# Substitutions in a nanobody against a bacterial thiamine-binding protein domain

The target was a bacterial thiamine-binding protein domain-containing protein: MIAQLSVYPIGEGTSLGRFVRKGVAVIEQSGYKYEVGGMSTAVEVPDLDALFDLVKAVHAAHLGEGAKRVVVDLKIDDRRDKNATIESKKTSVGAGPRARPE

The starting nanobody, numbered sequentially rather than by an antibody scheme, was: EVQLVESGGGLVQPGGSLTLSCAASGFTFSKSAMAWYRQAPGKKRELVAGIRIFGRTNYMDSVKGRFTISRDNAKNSVYLQMNSLRAEDTAVYYCAAFPANRRLDDEEYYYWGQGTLVTVSS

Backbone model:
Amino acid sequence: MIAQLSVYPIGEGTSLGRFVRKGVAVIEQSGYKYEVGGMSTAVEVPDLDALFDLVKAVHAAHLGEGAKRVVVDLKIDDRRDKNATIESKKTSVGAGPRARPE
Amino acid sequence: EVQLVESGGGLVQPGGSLTLSCAASGFTFSKSAMAWYRQAPGKKRELVAGIRIFGRTNYMDSVKGRFTISRDNAKNSVYLQMNSLRAEDTAVYYCAAFPANRRLDDEEYYYWGQGTLVTVSS
């Protein structure tokens, strides 16, 4: 799943750098692959729950910086090229340093 | 190398409580989803509880309200608080890690611990 995310405060003037930096820091902390663009940040997430948890965390970071009004723009490209759940992906990947003794 | 070390299993009476711990190393714990699985003799391994990187939790229906999963990123640890234990909760409990930053169309890797035995018996 790919999403474009733009989160910004209203009523904080024209210098929004501290808010943008905090939002990007949350995205970096998530470990999700992302790319910062001029108008928004693109992110790659496994599902809608992960996406909205990330969105909630970025929104909370703006409130933590003192924003009293926050706008979220979100575009979602829900690509379903594979039929997958956590259980089916678990079965296909039972691999890792400790999961494949052969 | 990834290591997941479970502890806290043991023998407990029905209605009792146990806290399971899983100490993790060899990967960035704060960027990984964590879960507890269990396997009883003769049964398939089943997901008990999961916790995602921002704290979203999920539970199998039979443990909701009795079990609580939590994580401590500073200690690289995940916990399972088990209350109101029942005989059917008897199983080997496994810690599992799911590193974040994977595309849905890629193969995913899971890491498992060796398990800790929980026995609920009168």

All structures and binding changes were computed predictions, not measurements.

1. Next to the starting design, the first baseline, the variant with A to I at position 33 was predicted to bind worse. Binder A33, in CDR1, had made no lasting target contact, and the variant could not be placed reliably on the target. Contacts did not explain the loss, and alanine stayed.

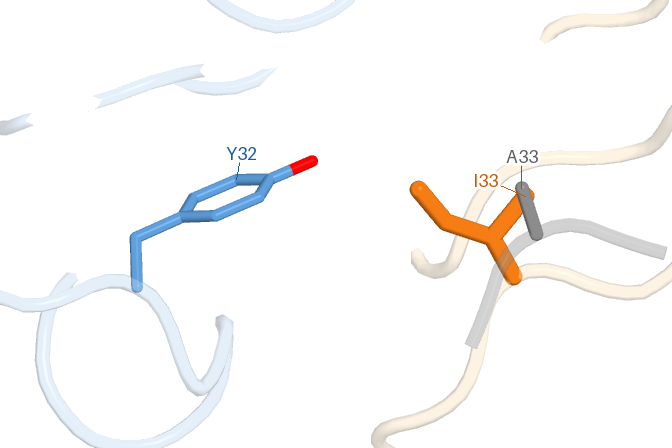
A to I at position 33 is shown with target Y32, with the old side chain gray, the new orange and the target blue. Throughout, dashed lines are the polar contacts of just the one model drawn; the discussion ignores those that don't recur across predictions.

2. Substituting S to N at position 30 and I to N at position 53 rendered the binder less potent in the prediction. Binder S30 had no stable contact, but I53, in CDR2, had rested against target S30 and Y32. No dependable complex emerged, and neither substitution was kept. Polar asparagine may have suited the aromatic ring less well than isoleucine did.

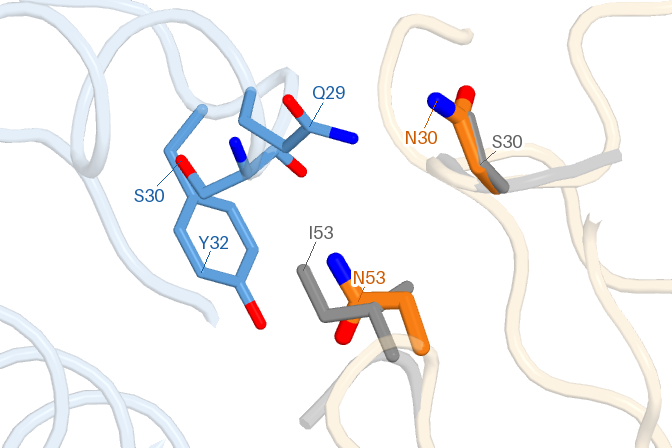
The asparagines at positions 30 and 53 are overlaid on the earlier pose with target Q29, S30 and Y32.

3. The binder was altered by D to S at position 105, and its predicted grip loosened. Binder D105, in CDR3, had not engaged the target steadily, and the variant's placement was uncertain, leaving the cause unclear. The baseline stood.

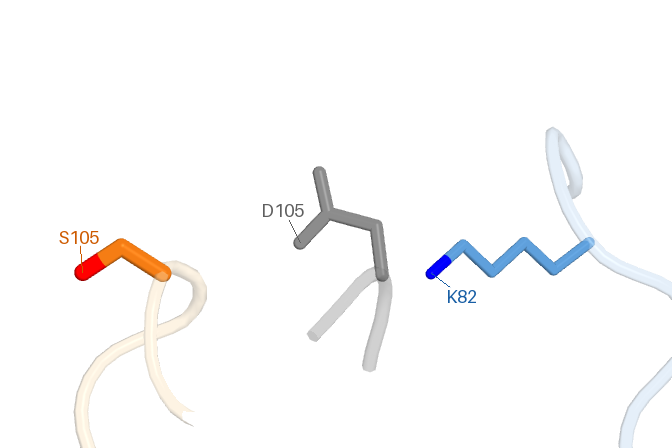
D to S at position 105 is overlaid on the earlier pose with target K82.

4. The binder bearing I to T at position 53, R to K at position 56 and Y to W at position 110 was predicted to stick worse and was dropped. Binder R56 had formed salt bridges with target D49 and D53, while Y110 had only grazed target K89, K90, V93, A95 and A99. The variant had no reliable placement. Lysine may have spanned the acids less well than arginine's broad charged group, or threonine may have weakened packing against target Y32.

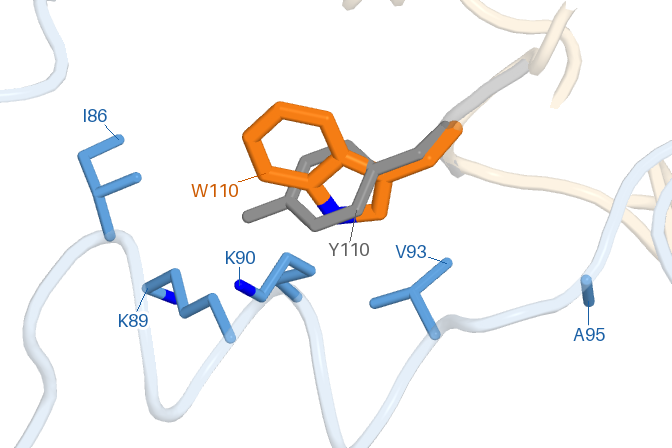
Y to W at position 110 is overlaid on the earlier pose with target I86, K89, K90, V93 and A95.

5. Next to the baseline, the variant with F to I at position 54, E to K at position 107 and Y to R at position 109 was predicted to bind worse. Of these binder residues, only F54 had made steady contact, lying against the target's helical V26, S30, D53, L54 and A57. Isoleucine may have covered this partly hydrophobic patch less fully, although the new complex was too uncertain to tell. The baseline remained.

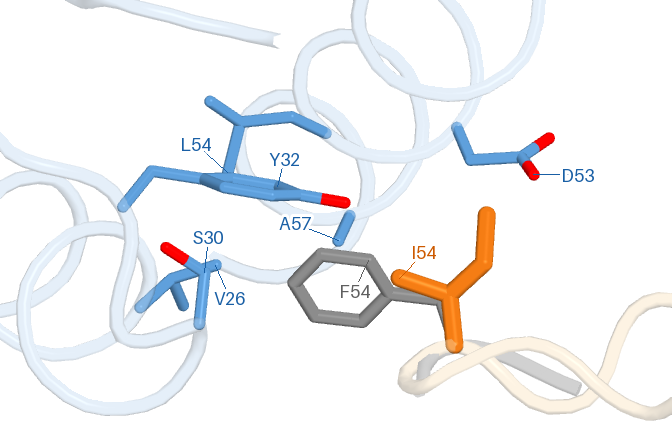
F to I at position 54 is overlaid on the earlier pose with target V26, S30, Y32, D53, L54 and A57.

6. Substituting R to H at position 52, N to W at position 101 and E to M at position 108 lowered predicted binding potency. Binder R52 had paired with target D47 and N101 had touched target Y32, while E108 had no regular partner. The variant lacked a trustworthy placement and was discarded. Histidine, shorter and mostly neutral, probably could not replace the arginine's salt bridge.

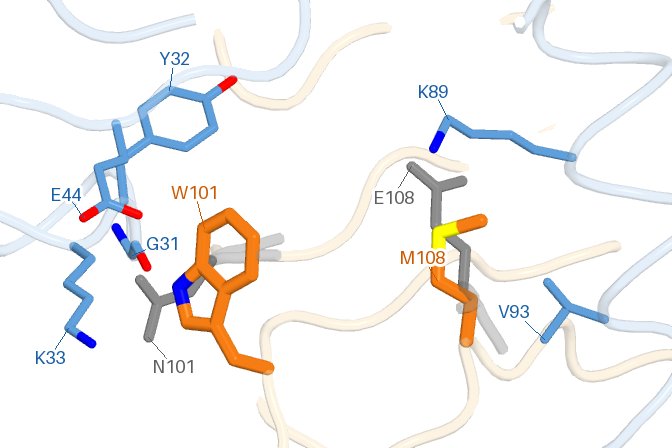
N to W at position 101 and E to M at position 108 are overlaid on the earlier pose with target G31, Y32, K33, E44, K89 and V93.

7. The binder was altered by N to D at position 58, and its predicted grip tightened. Neither side chain at this CDR2 position contacted the target steadily. The binder shifted on the target, so the added negative charge may have acted indirectly. This variant became the baseline.

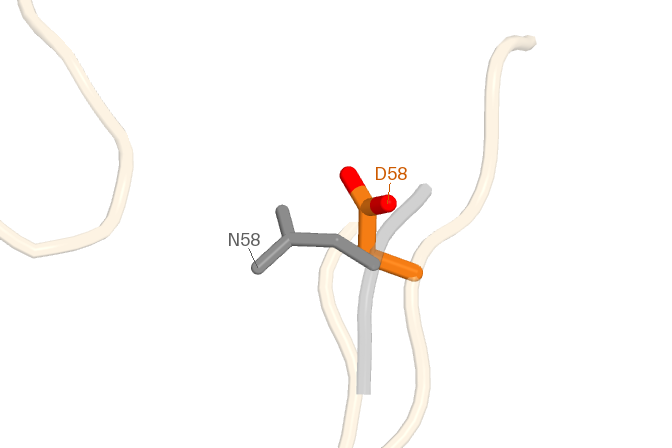
N to D at position 58 is shown in close-up.

8. The binder bearing F to G at position 98 and Y to D at position 110 was predicted to stick better and became the baseline. Neither position held the target just before or after the change. The binder shifted, however, and its R103 now lay against target P46 and hydrogen-bonded to that residue's backbone, while its R56 lost packing against target D53. Removing aromatic bulk may have let CDR3 settle differently.

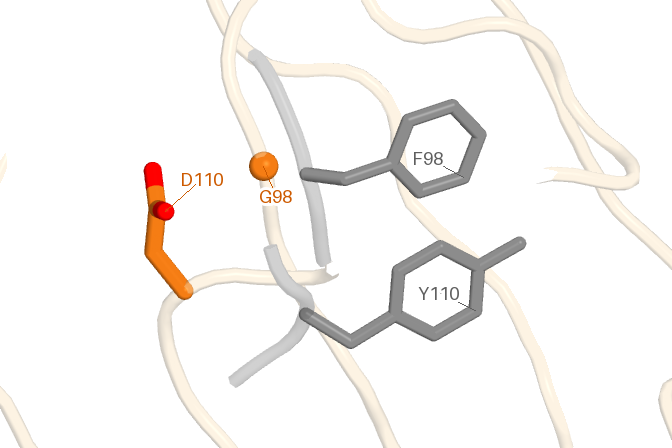
F to G at position 98 and Y to D at position 110 are shown in close-up.

9. Next to the baseline, the variant with L to I at position 104 was predicted to bind about equally well. Neither isomer had a lasting target contact. Binder F54 picked up contact with target V26 without evident benefit, and the baseline stayed.

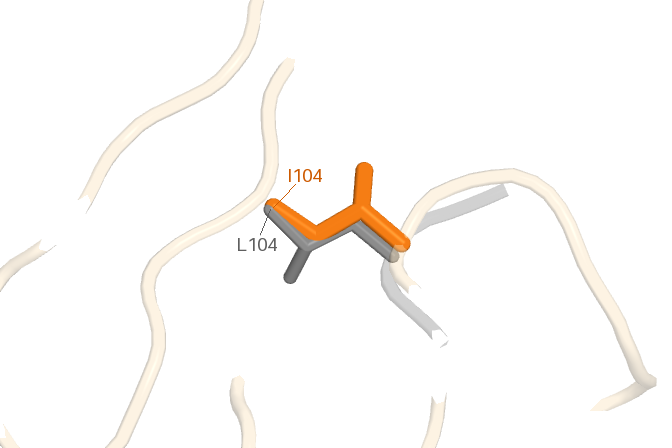
L to I at position 104 is shown with the old binder overlaid on the new pose.

10. Substituting R to V at position 52, I to M at position 53 and R to P at position 56 rendered the binder far less potent in the prediction. The arginines had paired with target D47, D49 and D53, and the isoleucine had touched target S30 and Y32. No credible complex was found, and the variant was dropped. Losing positive charge opposite an acidic patch was a likely cause, and proline may also have distorted CDR2.

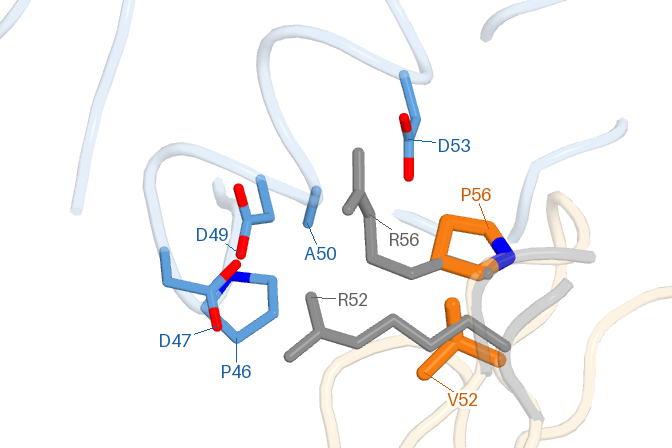
R to V at position 52 and R to P at position 56 are overlaid on the earlier pose with target P46, D47, D49, A50 and D53.

11. The binder was altered by L to I at position 104 and E to D at position 108, and its predicted grip stayed about the same. Both substitutions preserved side-chain character at positions without steady target contact. The baseline was retained.

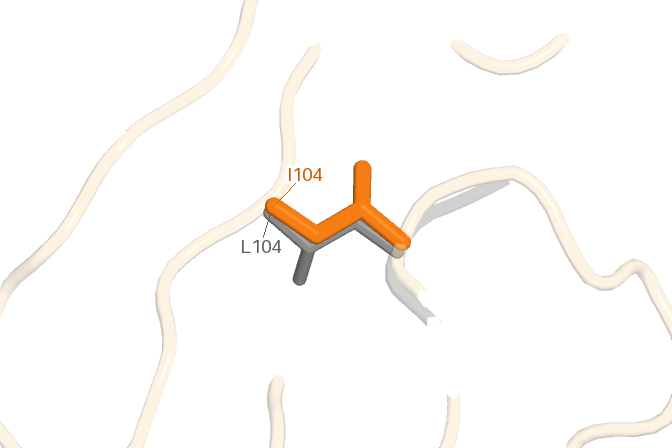
L to I at position 104 is shown in close-up.

12. The binder bearing only E to D at position 108 was predicted to stick about as well as the baseline, which stood. Neither acid engaged the target. Binder R103 lost its packing against target P46, apparently at little cost.

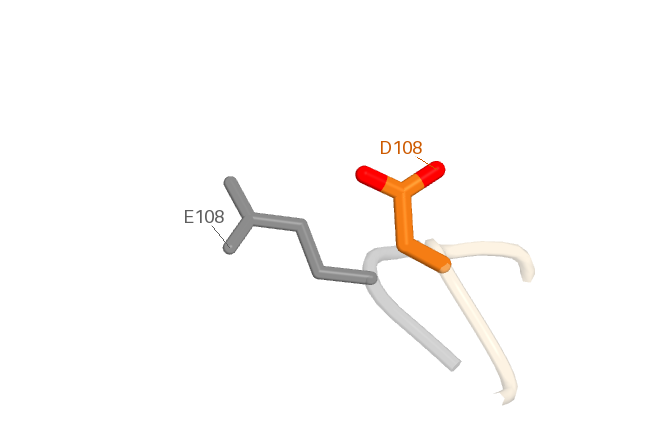
E to D at position 108 is shown in close-up.

13. Next to the baseline, the variant with I to V at position 53, L to I at position 104 and D to Y at position 105 was predicted to bind better. The smaller, still hydrophobic V53 kept contact with target Y32 but not target S30. Binder positions 104 and 105 remained without steady partners. The contacts did not explain the gain, and all three substitutions were carried forward.

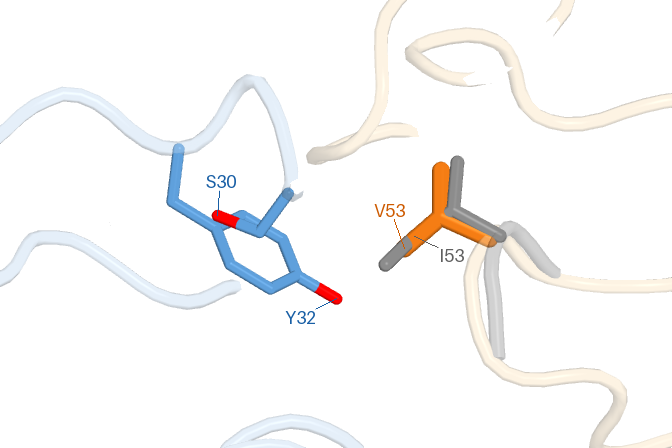
I to V at position 53 is shown with target S30 and Y32.

14. Substituting A to I at position 33 rendered this baseline more potent in the prediction, and the change was kept. Neither residue touched the target consistently. The same substitution had been unfavorable in variant 1, so its effect appeared to depend on the intervening changes, perhaps through packing among the binder's loops.

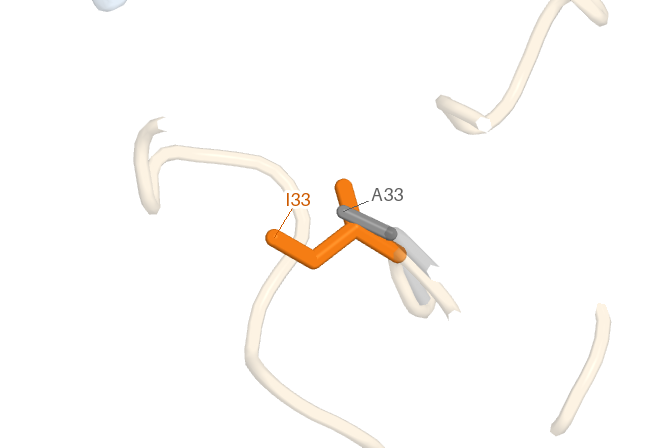
A to I at position 33 is shown in close-up.

15. The binder was altered by K to V at position 31, R to W at position 52 and R to K at position 103, and its predicted grip loosened greatly. Binder K31 had bound target E28 through a salt bridge and a backbone hydrogen bond, and had touched target Q29 and G31, whereas valine reached only G31. W52 lost the bridge to target D47 and merely brushed D53, and K103 only grazed target P46, without the hydrogen bond. As the binder shifted, its V53 left target Y32, its A100 left target G31, and its R56 lost the bridge to target D49 while gaining packing against D53. The lost polar links had probably helped to orient it. The variant was discarded.

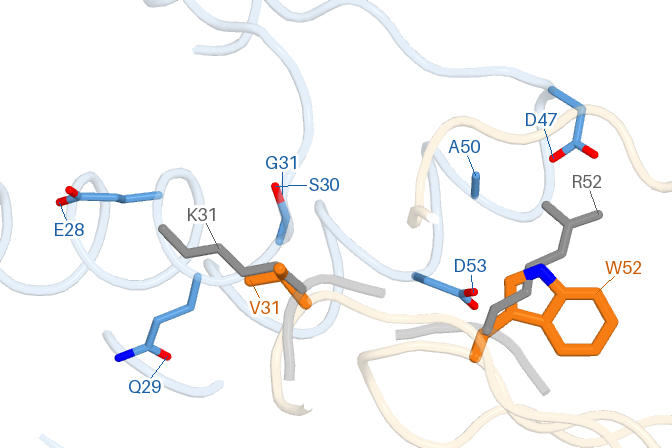
K to V at position 31 and R to W at position 52 are shown with target E28, Q29, S30, G31, D47, A50 and D53.

16. The binder bearing P to Y at position 99 and A to I at position 100 was predicted to stick far worse and was dropped. Position 99 made no steady contact in either form, and I100, like alanine, lay against target G31 and Y32. The binder moved, parting its V53 from target Y32 and bringing its R56 against target D53. Added bulk or the loss of proline's rigidity may have displaced it.

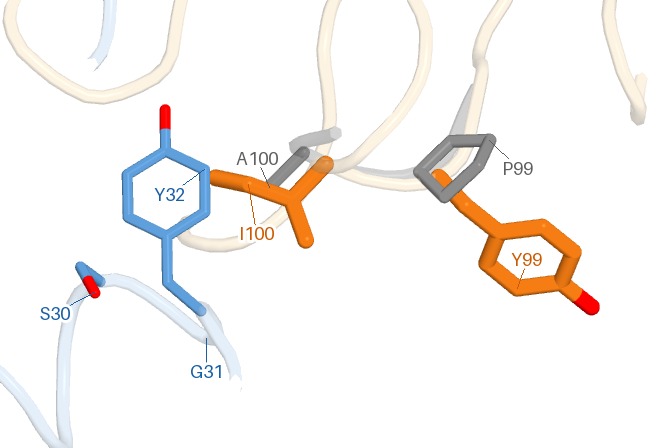
P to Y at position 99 and A to I at position 100 are shown with target S30, G31 and Y32, with the old binder overlaid on the new pose.

17. Next to the baseline, the variant with R to L at position 52 was predicted to bind far worse. Leucine lost the salt bridge to target D47 and found no other partner, and new contact between binder F54 and target Y32 did not compensate. This lone substitution pointed to the charge pair's importance, consistent with variants 6, 10 and 15. Arginine was retained.

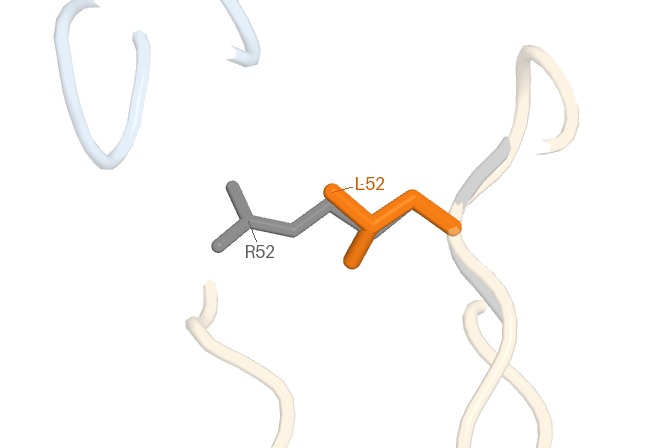
R to L at position 52 is shown with the old binder overlaid on the new pose.

The best design was variant 14, predicted to bind far better than the start, with moderate confidence in its interface. It carried the new residues I33, V53, D58, G98, I104, Y105 and D110.

Its sequence was: EVQLVESGGGLVQPGGSLTLSCAASGFTFSKSIMAWYRQAPGKKRELVAGIRVFGRTDYMDSVKGRFTISRDNAKNSVYLQMNSLRAEDTAVYYCAAGPANRRIYDEEYDYWGQGTLVTVSS

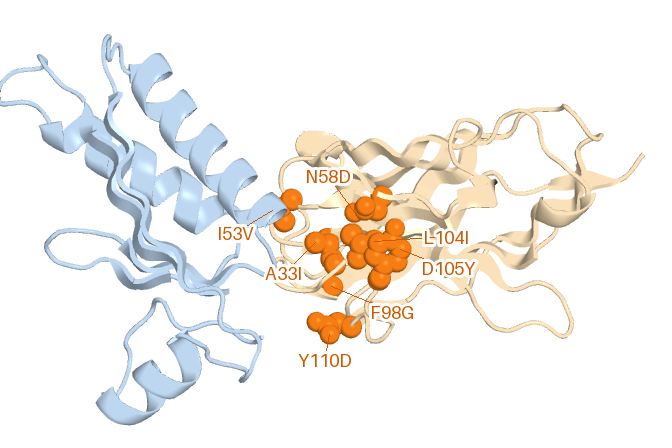
The final complex is shown with the target pale blue, the binder pale orange and the side chains that differ from the start as orange spheres.

The predictions favored a binder that met this target's acids with long, positively charged side chains: R52 opposite target D47, R56 opposite target D49 and D53, and K31 opposite target E28. The evidence was clearest for R52, the only one of these replaced alone. They also favored aromatic F54 against the target's helices, compact nonpolar V53 and A100 against target Y32, and R103 donating a hydrogen bond to the backbone of target P46. Most retained substitutions lay outside these contacts and may have helped by positioning the loops.

The predictions argued most directly against removing the binder's arginine at position 52. Less certainly, because the changes came in combinations, they disfavored replacing its K31, F54, R56 or R103, making position 53 polar, and adding bulk at positions 99 and 100.